The target is the sulfur oxidation protein SoxY from Pseudomonadota, with this sequence: MKISRPTLDEAINSFTSGASVREGRVKFEISPLVENGNAVPVSVEVESPMTATDHVKRIALFNERNPQADVVVFYLGPRSGRARVSTRIRLAASQTVVALAETSDGAFWSARAKVIVTLAACIEDISQQ

The starting antibody Fv, its heavy (HC) and light (LC) chains each numbered sequentially: VH: QVQLQESGPGLVKPSETLSLTCTVSGFSLSNRTWHWVRQAPGKGLEWLGVIGSEGKTLYNTPFTSRLTISVDTSKNQFSLKLSSVTAADTAVYYCARLTVDEPPHWGQGTLVTVSS VL: EIVLTQSPDFQSVTPKEKVTITCRASQSVSSELHWYQQKPDQSPKLLIKHASTLESGIPSRFSGSGSGTDFTLTINSLEAEDAATYYCQQDPLVPYTFGQGTKLEIK

A model of the two together, with the target as the first chain:
């Protein structure tokens, strides 16, 4: 019996504990065609006033096809001033990437991007340890 | 409503350059990839290549020396040039958005015949 | 390059019968295998995405299954309008590739 990687939707559903996810509020910047999958720049900004009562708590990134469904999670608070994060991610193949935001009211917001990668990242699957 | 339309000459002489333009309406080219696919008469679909809205390209291996895809975001158009054509390049040429979840949109296709 | 091999190349079928078309990938595409229908003089039309998800507006008599390398398109109770050529297509790896096509005709 083989244990497979969770699907993109399964990983998101596990992260949200089954809460529904709405599209909107998330500006997800990633090039739709990249040459190097080892260091793909991404930027996520979420529409929010970032006040004590109305702010972004988490921003997460999910991938569809890397050996691990690993997410990058950023934790924010109202003192962050701006709900914007930037990083580099690794993409093992051309795939969909989802940016997901949790707001202080417990709602989840998303944006999706399909990225074509000409040189895929070399990512070993170490989940079998 | 998204619509893609191919335009260009339907007849090209051998050894010359095949040139087509795809005009996209109802959707911006920005932050997306745009594809060319062809189909020789009575044959299957053959993917030629893709351009990202930022101008980066990837071509199918047999076409790397002859194919140029370009984009003009101000006109919401992308284009194909295939140099040194032969009769083997006779086909219906499609421009397309191939992202299945957005959903995909194909142009109606335009037949280009390579003949002296 | 991922080669997609369809079977059969051609099939003559009777209305109301079940039709099965297979697509085999030369290496795993997980579930990222899509099915298109193409009628004469028309552009391809997406039927099934992600191996098994029915595209909006497509009749429920169409279904898909499979993962990895082996995939199946099924037409349950064929209609005359289903006479067409069917293609599988993969998109996790570039170049994107299509199967060679399966032509269905009505007896």
């Amino acid at each position: 019996m083989k244990i497979s990687r969770p699907t993109l939707d399964e990983a998101i559903n596990s992260f949200t504990s089954g809460a529904s996810v709405r599209e909107g509020r998330v500006k997800f910047e990633i090039s739709p065609l990249v040459e190097n999958g080892n260091a793909v720049p991404v930027s996520v900004e979420v529409e929010s006033p970032m006040t004590a009562t109305d702010h972004v708590k988490r921003i997460a990134l999910f991938n569809e096809r890397n050996p691990q469904a690993d997410v990058v999670v950023f934790y924010l608070g109202p003192r962050s001033g701006r709900a914007r994060v930037s990083t580099r991610i690794r993409l093992a193949a051309s795939q969909t990437v989802v940016a997901l935001a949790e707001t202080s009211d417990g709602a989840f917001w998303s944006a999706r991007a399909k990225v074509i990668v000409t040189l895929a990242a070399c990512i070993e699957d170490i989940s079998q340890q | 409503q998204v619509q893609l339309q191919e335009s260009g000459p339907g007849l090209v002489k051998p050894s010359e350059t095949l040139s087509l333009t795809c005009t996209v309406s109802g959707f911006s080219l920005s932050n997306r990839t745009w594809h060319w696919v062809r189909q020789a008469p009575g044959k299957g679909l053959e993917w030629l290549g893709v351009i990202g809205s930022e101008g980066k390209t990837l071509y199918n291996t047999p076409f790397t020396s002859r194919l140029t895809i370009s984009v003009d975001t101000s006109k919401n158009q992308f284009s194909l040039k295939l140099s040194s054509v032969t009769a083997a390049d006779t086909a219906v040429y499609y421009c397309a958005r191939l992202t299945v979840d957005e959903p995909p949109h194909w142009g109606q296709g335009t037949l280009v015949t390579v003949s002296s | 390059e991922i080669v997609l091999t369809q079977s059969p190349d051609f099939q003559s079928v009777t209305p109301k019968e079940k039709v099965t078309i297979t697509c085999r990938a030369s290496q795993s595409v997980s579930s990222e295998l899509h099915w298109y229908q193409q009628k004469p003089d028309q552009s391809p039309k997406l039927l099934i995405k992600h191996a098994s998800t029915l595209e909006s507006g497509i009749p429920s008599r169409f279904s898909g299954s499979g993962s990895g390398t082996d995939f199946t398109l099924t037409i349950n109770s064929l209609e005359a309008e289903d006479a067409a050529t069917y293609y599988c297509q993969q998109d996790p790896l570039v170049p994107y590739t299509f199967g060679q096509g399966t032509k269905l005709e009505i007896k």

None of these binders has been made or tested, so every structure and binding effect is a prediction.

The first mutant, HC T99W, scores far above the starting design. In CDR-H3, the original threonine rests against target K114 alone. Tryptophan spreads across target R112, A113 and K114 along a strand, and also touches and hydrogen-bonds to target T96. Elsewhere, LC V94 meets target T118, while HC D101 comes near the similarly charged target E64. The broad indole ring probably helps by covering surface that threonine is too small to reach. This mutant becomes the incumbent, the best design so far and the base for further swaps.

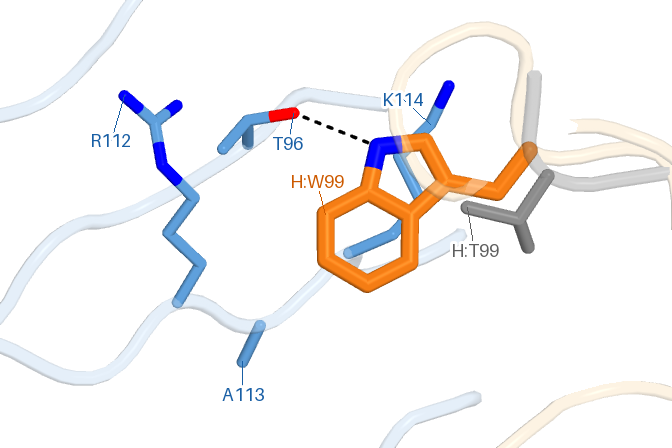
HC T99W, with the old side chain in gray, the new one in orange, and target T96, R112, A113 and K114 in blue. These views use one predicted model apiece and draw its polar contacts as dashes; the text goes by what most predictions agree on, which may be fewer bonds.

LC P92E is predicted to boost binding over the incumbent. The CDR-L3 proline lies against target R65, and its backbone hydrogen-bonds to that of target S94. Glutamate exchanges these contacts for a salt bridge with R65. HC L58 also gains contact with target L33, while LC V94 and LC Y96 lose target T118 and I116, respectively. Pairing an acid with the arginine appears to outweigh these losses, and the swap is kept.

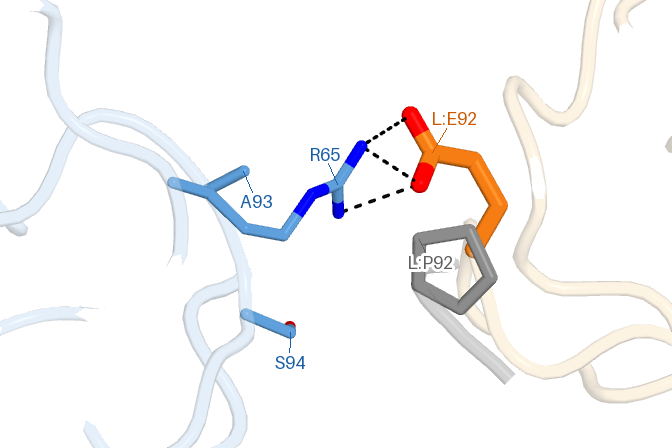
LC P92E beside target R65, A93 and S94.

With HC N31Q+E54Y+K56L, the modelled interface deteriorates sharply. In CDR-H1, glutamine 31 finds a hydrogen bond to the backbone of target I30, where asparagine only brushes the surface. In CDR-H2, however, tyrosine 54 touches target S31 without the glutamate's hydrogen bond, and leucine 56 lies along target L33, V34 and E35 without the lysine's salt bridge to E35. A backbone hydrogen bond between HC D101 and target R112 also goes. Lost polar pairings are a plausible cause, but the blame cannot be assigned to one swap.

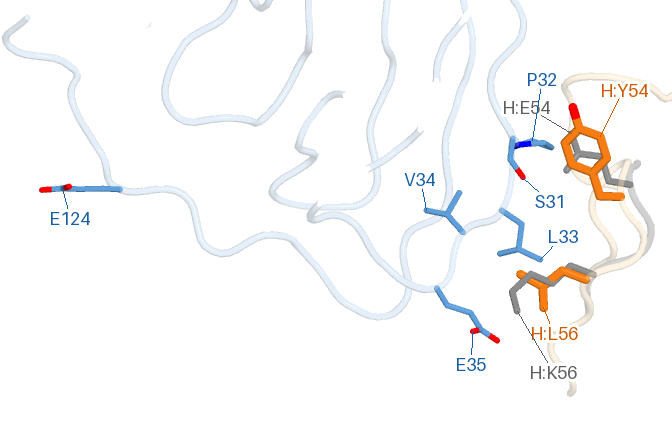
HC E54Y and K56L with target S31, P32, L33, V34, E35 and E124.

HC T33A+K56Y+T57K ranks about level with the incumbent, which stays in place. Alanine 33 only grazes target P32 and I116, against which threonine sits firmly. Tyrosine 56 replaces the salt bridge to target E35 with a hydrogen bond and extends its contact to target V34. HC position 57 hardly reaches target L33 with either side chain. The swaps may each be harmless, or gains and losses may cancel.

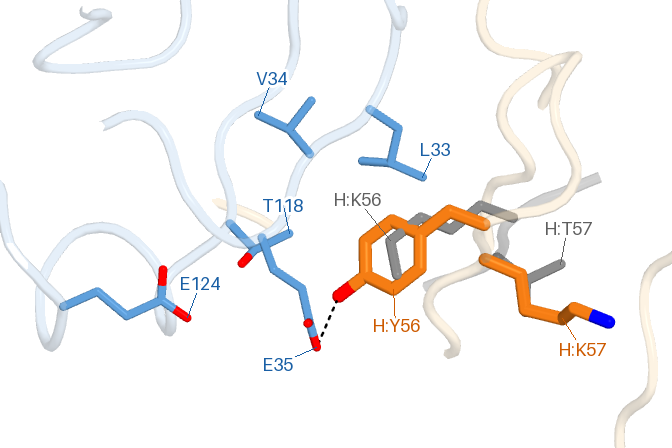
HC K56Y and T57K shown with target L33, V34, E35, T118 and E124.

On its own, HC E54Y is inferior by the score. Glutamate touches target S31 and hydrogen-bonds to it, whereas tyrosine finds no lasting partner. A carboxylate is a good acceptor for a serine's hydrogen bond, and the bulkier, stiffer phenol seems unable to take over that role. This swap could therefore account for part of the decline in HC N31Q+E54Y+K56L.

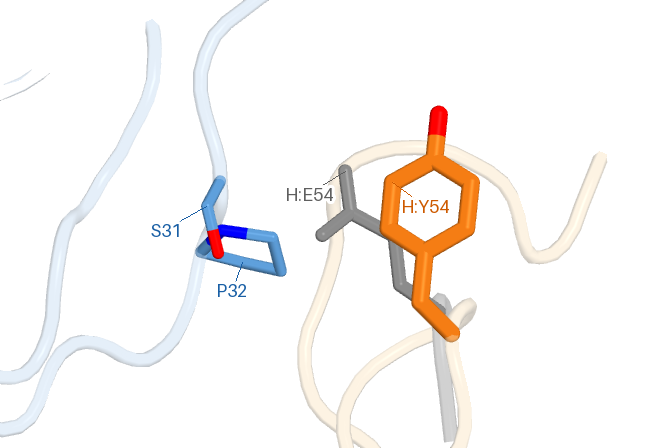
HC E54Y next to target S31 and P32.

The combination HC L58Y + LC S30G+H50I ranks better than the incumbent. Leucine 58 in CDR-H2 contacts target L33 and T118, while tyrosine keeps only T118. The LC swaps remove faint contacts, of serine 30 with target R65 and of histidine 50 with target E64. The gains appear elsewhere: HC N31 hydrogen-bonds to the backbone of target I30, HC E54 reaches target P32, and LC V94 returns to target T118. The Fv may be settling into a snugger fit, though no individual swap can be credited. All three pass into the new incumbent.

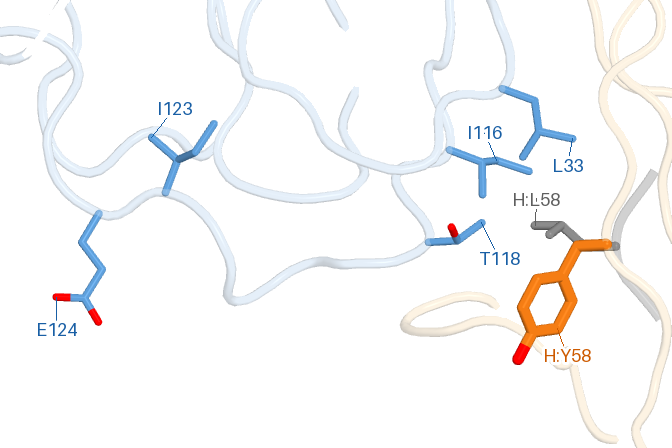
HC L58Y amid target L33, I116, T118, I123 and E124.

HC G52D scores far below this incumbent. The CDR-H2 glycine, having no side chain, just skims target P32 and L33, and aspartate presses against both. HC V50 and HC K56 gain contacts with target L33, but HC E54 loses its hold on target S31, and HC R32 loses its hydrogen bond to the backbone of target R112. Added bulk probably displaces the neighbours, and a charge is poorly suited to such a nonpolar spot.

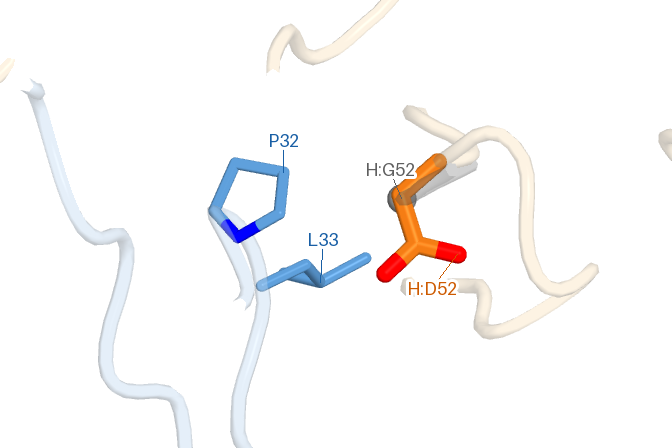
HC G52D facing target P32 and L33.

HC T57S leaves predicted binding essentially unchanged and is not adopted. Threonine and serine both make only glancing contact with target L33. The methyl group that distinguishes them seems to do little here, a reminder that a residue can belong to a CDR without carrying the interface.

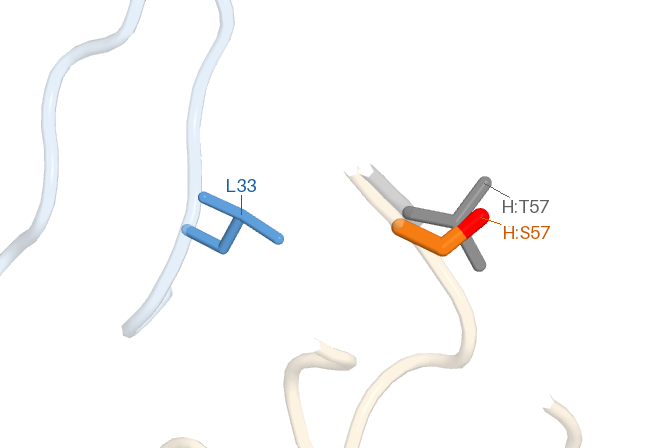
HC T57S shown with target L33.

Next comes HC N31G, which ranks worse. In the incumbent, the asparagine leans on target E29 and hydrogen-bonds to the backbone of target I30, both in a strand. Glycine is left with a faint touch on target P32. HC D101 gains a hydrogen bond to target T96, but the links from HC R32 to target R112 and from HC E54 to target P32 disappear. The asparagine may help hold CDR-H1 in place, a job for which flexible glycine is ill equipped.

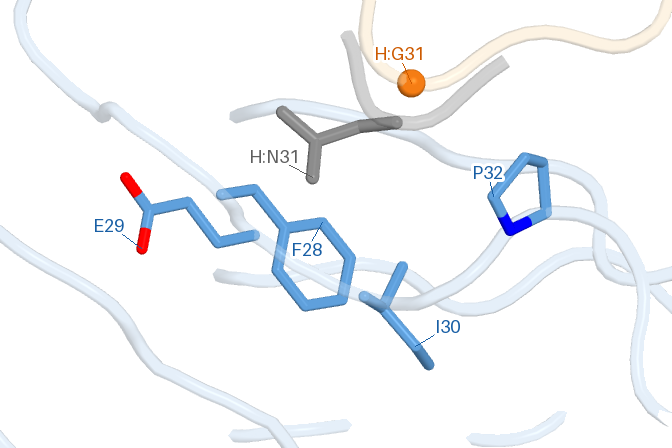
HC N31G alongside target F28, E29, I30 and P32.

HC N31V+G52I + LC E92Q is far inferior by the score. The mutant cannot be placed reliably on the target, so there are no new contacts to interpret. The old ones suggest several possible problems: valine lacks the amide of the asparagine that bonds to target I30, isoleucine adds bulk beside target P32 and L33, and neutral glutamine cannot form a salt bridge with target R65. Their shares of the damage are unknown.

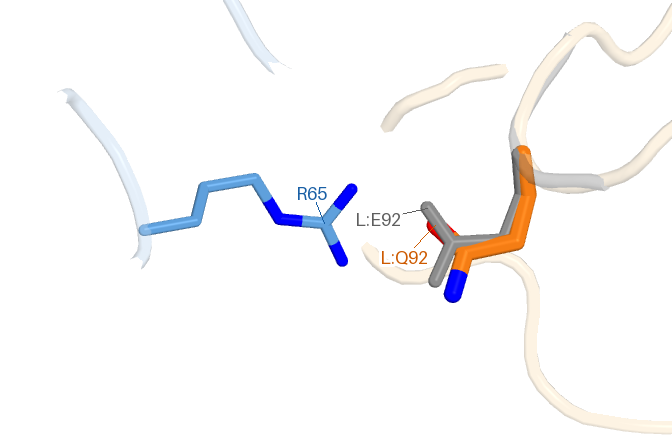
LC E92Q near target R65, with the mutant laid onto the incumbent's pose.

HC E54S is predicted to diminish binding greatly. The incumbent's glutamate hydrogen-bonds to target S31 and lies against both S31 and P32, while serine keeps no consistent contact. HC N31 and HC R32 also lose their hydrogen bonds to the target backbone. Since both a small hydroxyl side chain and a large one fall short, the position seems to need glutamate's particular reach and acceptor geometry.

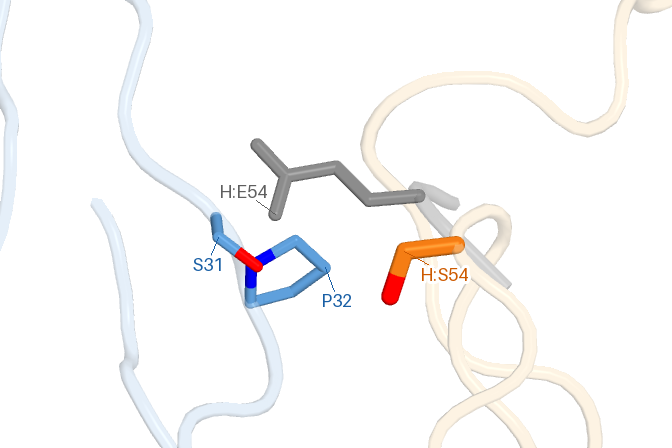
HC E54S beside target S31 and P32.

The mutant HC T33K ranks far worse than the incumbent. The CDR-H1 threonine nestles against target P32 and I116, and with lysine no dependable bound arrangement emerges. A long, charged side chain is probably hard to accommodate against these nonpolar residues. Alanine is tolerated here within a triple swap, which suggests that shrinking this residue is safer than adding length and charge.

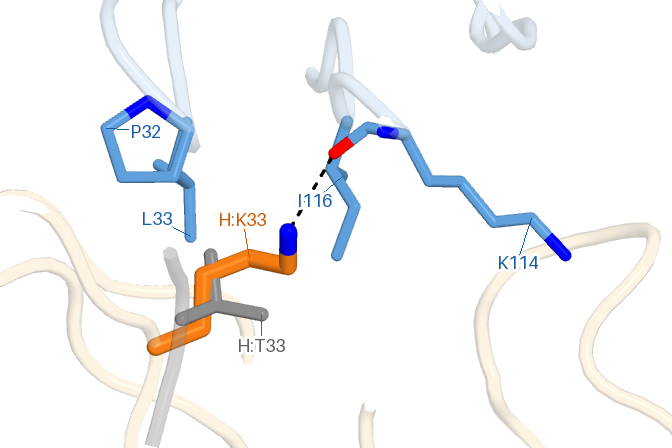
HC T33K with target P32, L33, K114 and I116.

HC W99T, which restores the starting residue, scores far below the incumbent. Contact along target R112, A113 and K114 shrinks to K114 alone. The hydrogen bonds from HC N31 and HC R32 to the target backbone vanish, as does the contact of HC E54 with target P32, although HC D101 gains a bond to target T96. The exchange favors tryptophan in both directions and in different backgrounds, and its ring may also steady the neighbouring loops on the target.

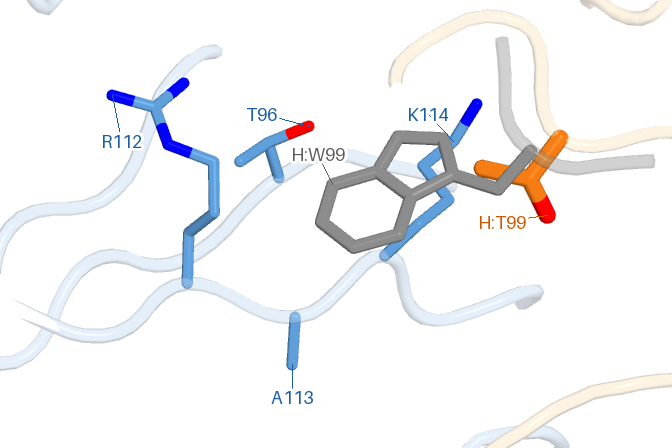
HC W99T against target T96, R112, A113 and K114.

Under HC K56W, the modelled interface deteriorates severely. Lysine and tryptophan both rest on target L33, and the only loss elsewhere is between HC E54 and target P32. These contacts do not explain so large a drop. Nor is there evidence against aromatic residues in general, since tyrosine occupies this position in a mutant that ranks level with its parent.

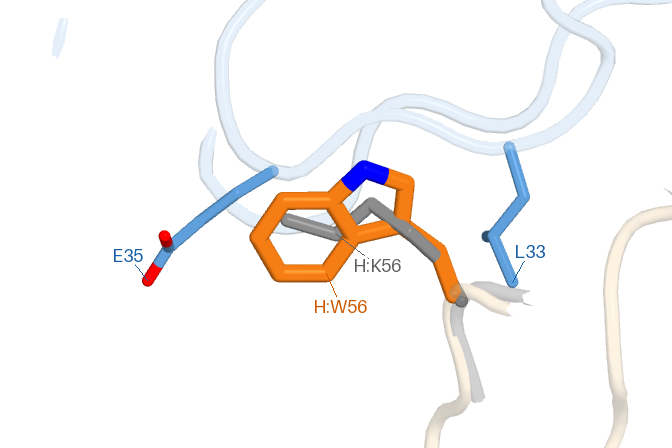
HC K56W near target L33 and E35.

For LC D91S, the prediction is strongly diminished binding. The CDR-L3 aspartate forms a salt bridge with target K114, whereas the shorter, uncharged serine has no stable partner. The effect spreads to the other chain, where HC W99 loses contact with target R112 and HC N31 and R32 lose their bonds to the target backbone. The charge pair probably anchors the same target strand that the tryptophan covers.

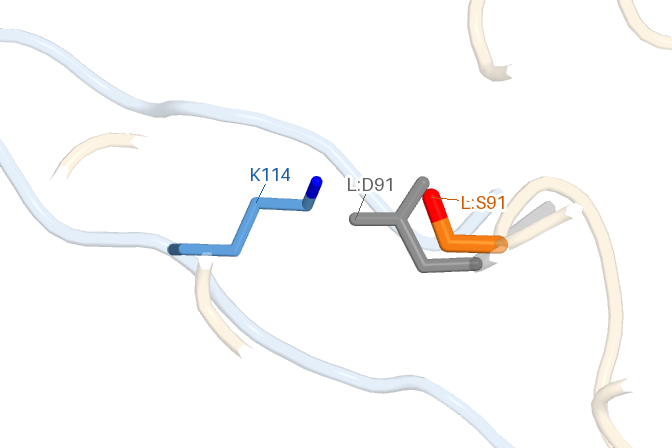
LC D91S opposite target K114.

HC N31Y+G52A+E54Y ranks much worse than the incumbent. Tyrosine 31 still touches target E29 but drops the hydrogen bond to target I30. Alanine 52 meets target L33, and tyrosine 54 keeps target P32 while trading target S31 for a hydrogen bond to the L33 backbone. HC K56 gains a salt bridge with target E35 and LC V94 reaches target I116, but HC R32 lets go of target R112. The new contacts apparently cannot replace the original hydrogen bonds, though the swaps' effects cannot be separated.

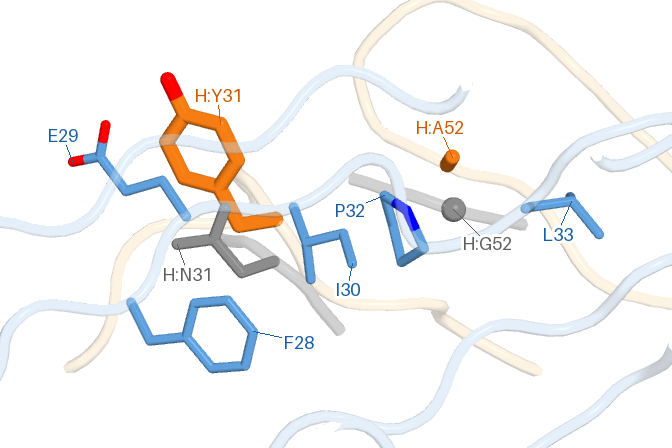
HC N31Y and G52A with target F28, E29, I30, P32 and L33.

By the score, HC R32T is far inferior. The CDR-H1 arginine hydrogen-bonds to the backbone of target R112, while threonine merely brushes target P32. HC V50 picks up target L33 and HC D101 bonds to target T96, but HC E54 slips off target P32. Threonine is probably too short to reach the strand. The pairing of two arginines makes sense here because the target's contributes its backbone rather than its charged tip.

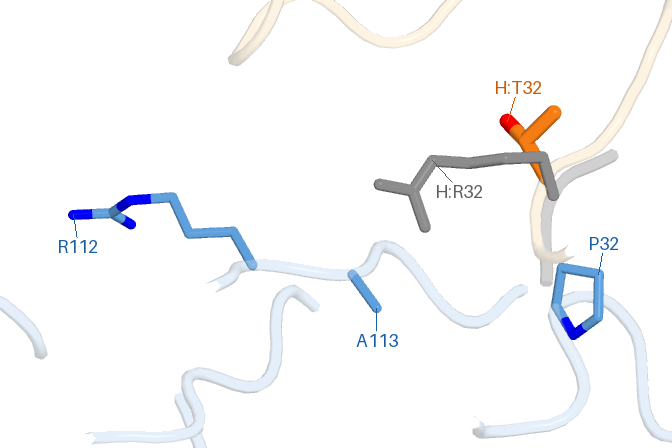
HC R32T shown with target P32, R112 and A113.

The best design overall carries HC L58Y+T99W + LC S30G+H50I+P92E. It scores far above the start, and its interface is predicted with confidence.

Its sequence is: VH: QVQLQESGPGLVKPSETLSLTCTVSGFSLSNRTWHWVRQAPGKGLEWLGVIGSEGKTYYNTPFTSRLTISVDTSKNQFSLKLSSVTAADTAVYYCARLWVDEPPHWGQGTLVTVSS VL: EIVLTQSPDFQSVTPKEKVTITCRASQSVGSELHWYQQKPDQSPKLLIKIASTLESGIPSRFSGSGSGTDFTLTINSLEAEDAATYYCQQDELVPYTFGQGTKLEIK

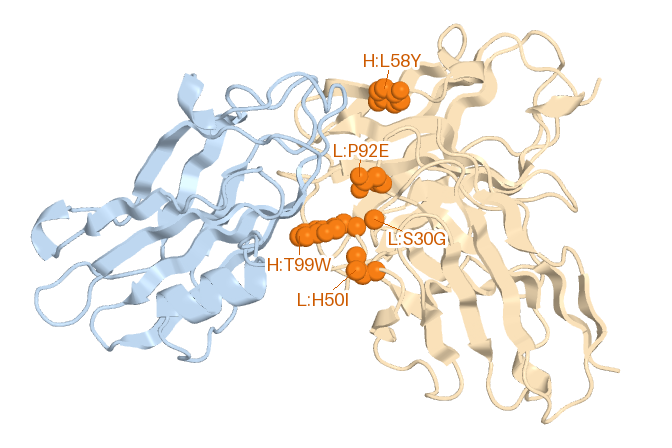
The whole final complex, with the target in pale blue, the binder in pale orange and the side chains that differ from the start as orange spheres.

Against SoxY, the predictions favor a broad aromatic contact supported by well-placed acids. Tryptophan at HC 99 covers the target strand from R112 to K114, aspartate at LC 91 pairs with target K114, and glutamate at LC 92 pairs with target R65. They also favor hydrogen-bonding residues of suitable reach: asparagine at HC 31 and arginine at HC 32 for the backbones of target I30 and R112, and glutamate at HC 54 for target S31. A single swap supports each of these preferences. Tyrosine at HC 58, against target T118, is supported only in company with LC G30 and I50.

Near the nonpolar target residues P32, L33 and I116, the predictions prefer small, uncharged residues, namely glycine at HC 52 and threonine at HC 33. HC 56 does much better with lysine than with tryptophan, while HC 57 appears tolerant. The changes to avoid are adding bulk and charge at HC 33 or 52, shortening the side chains that reach the target's strands, and removing the acids that meet target S31, R65 and K114.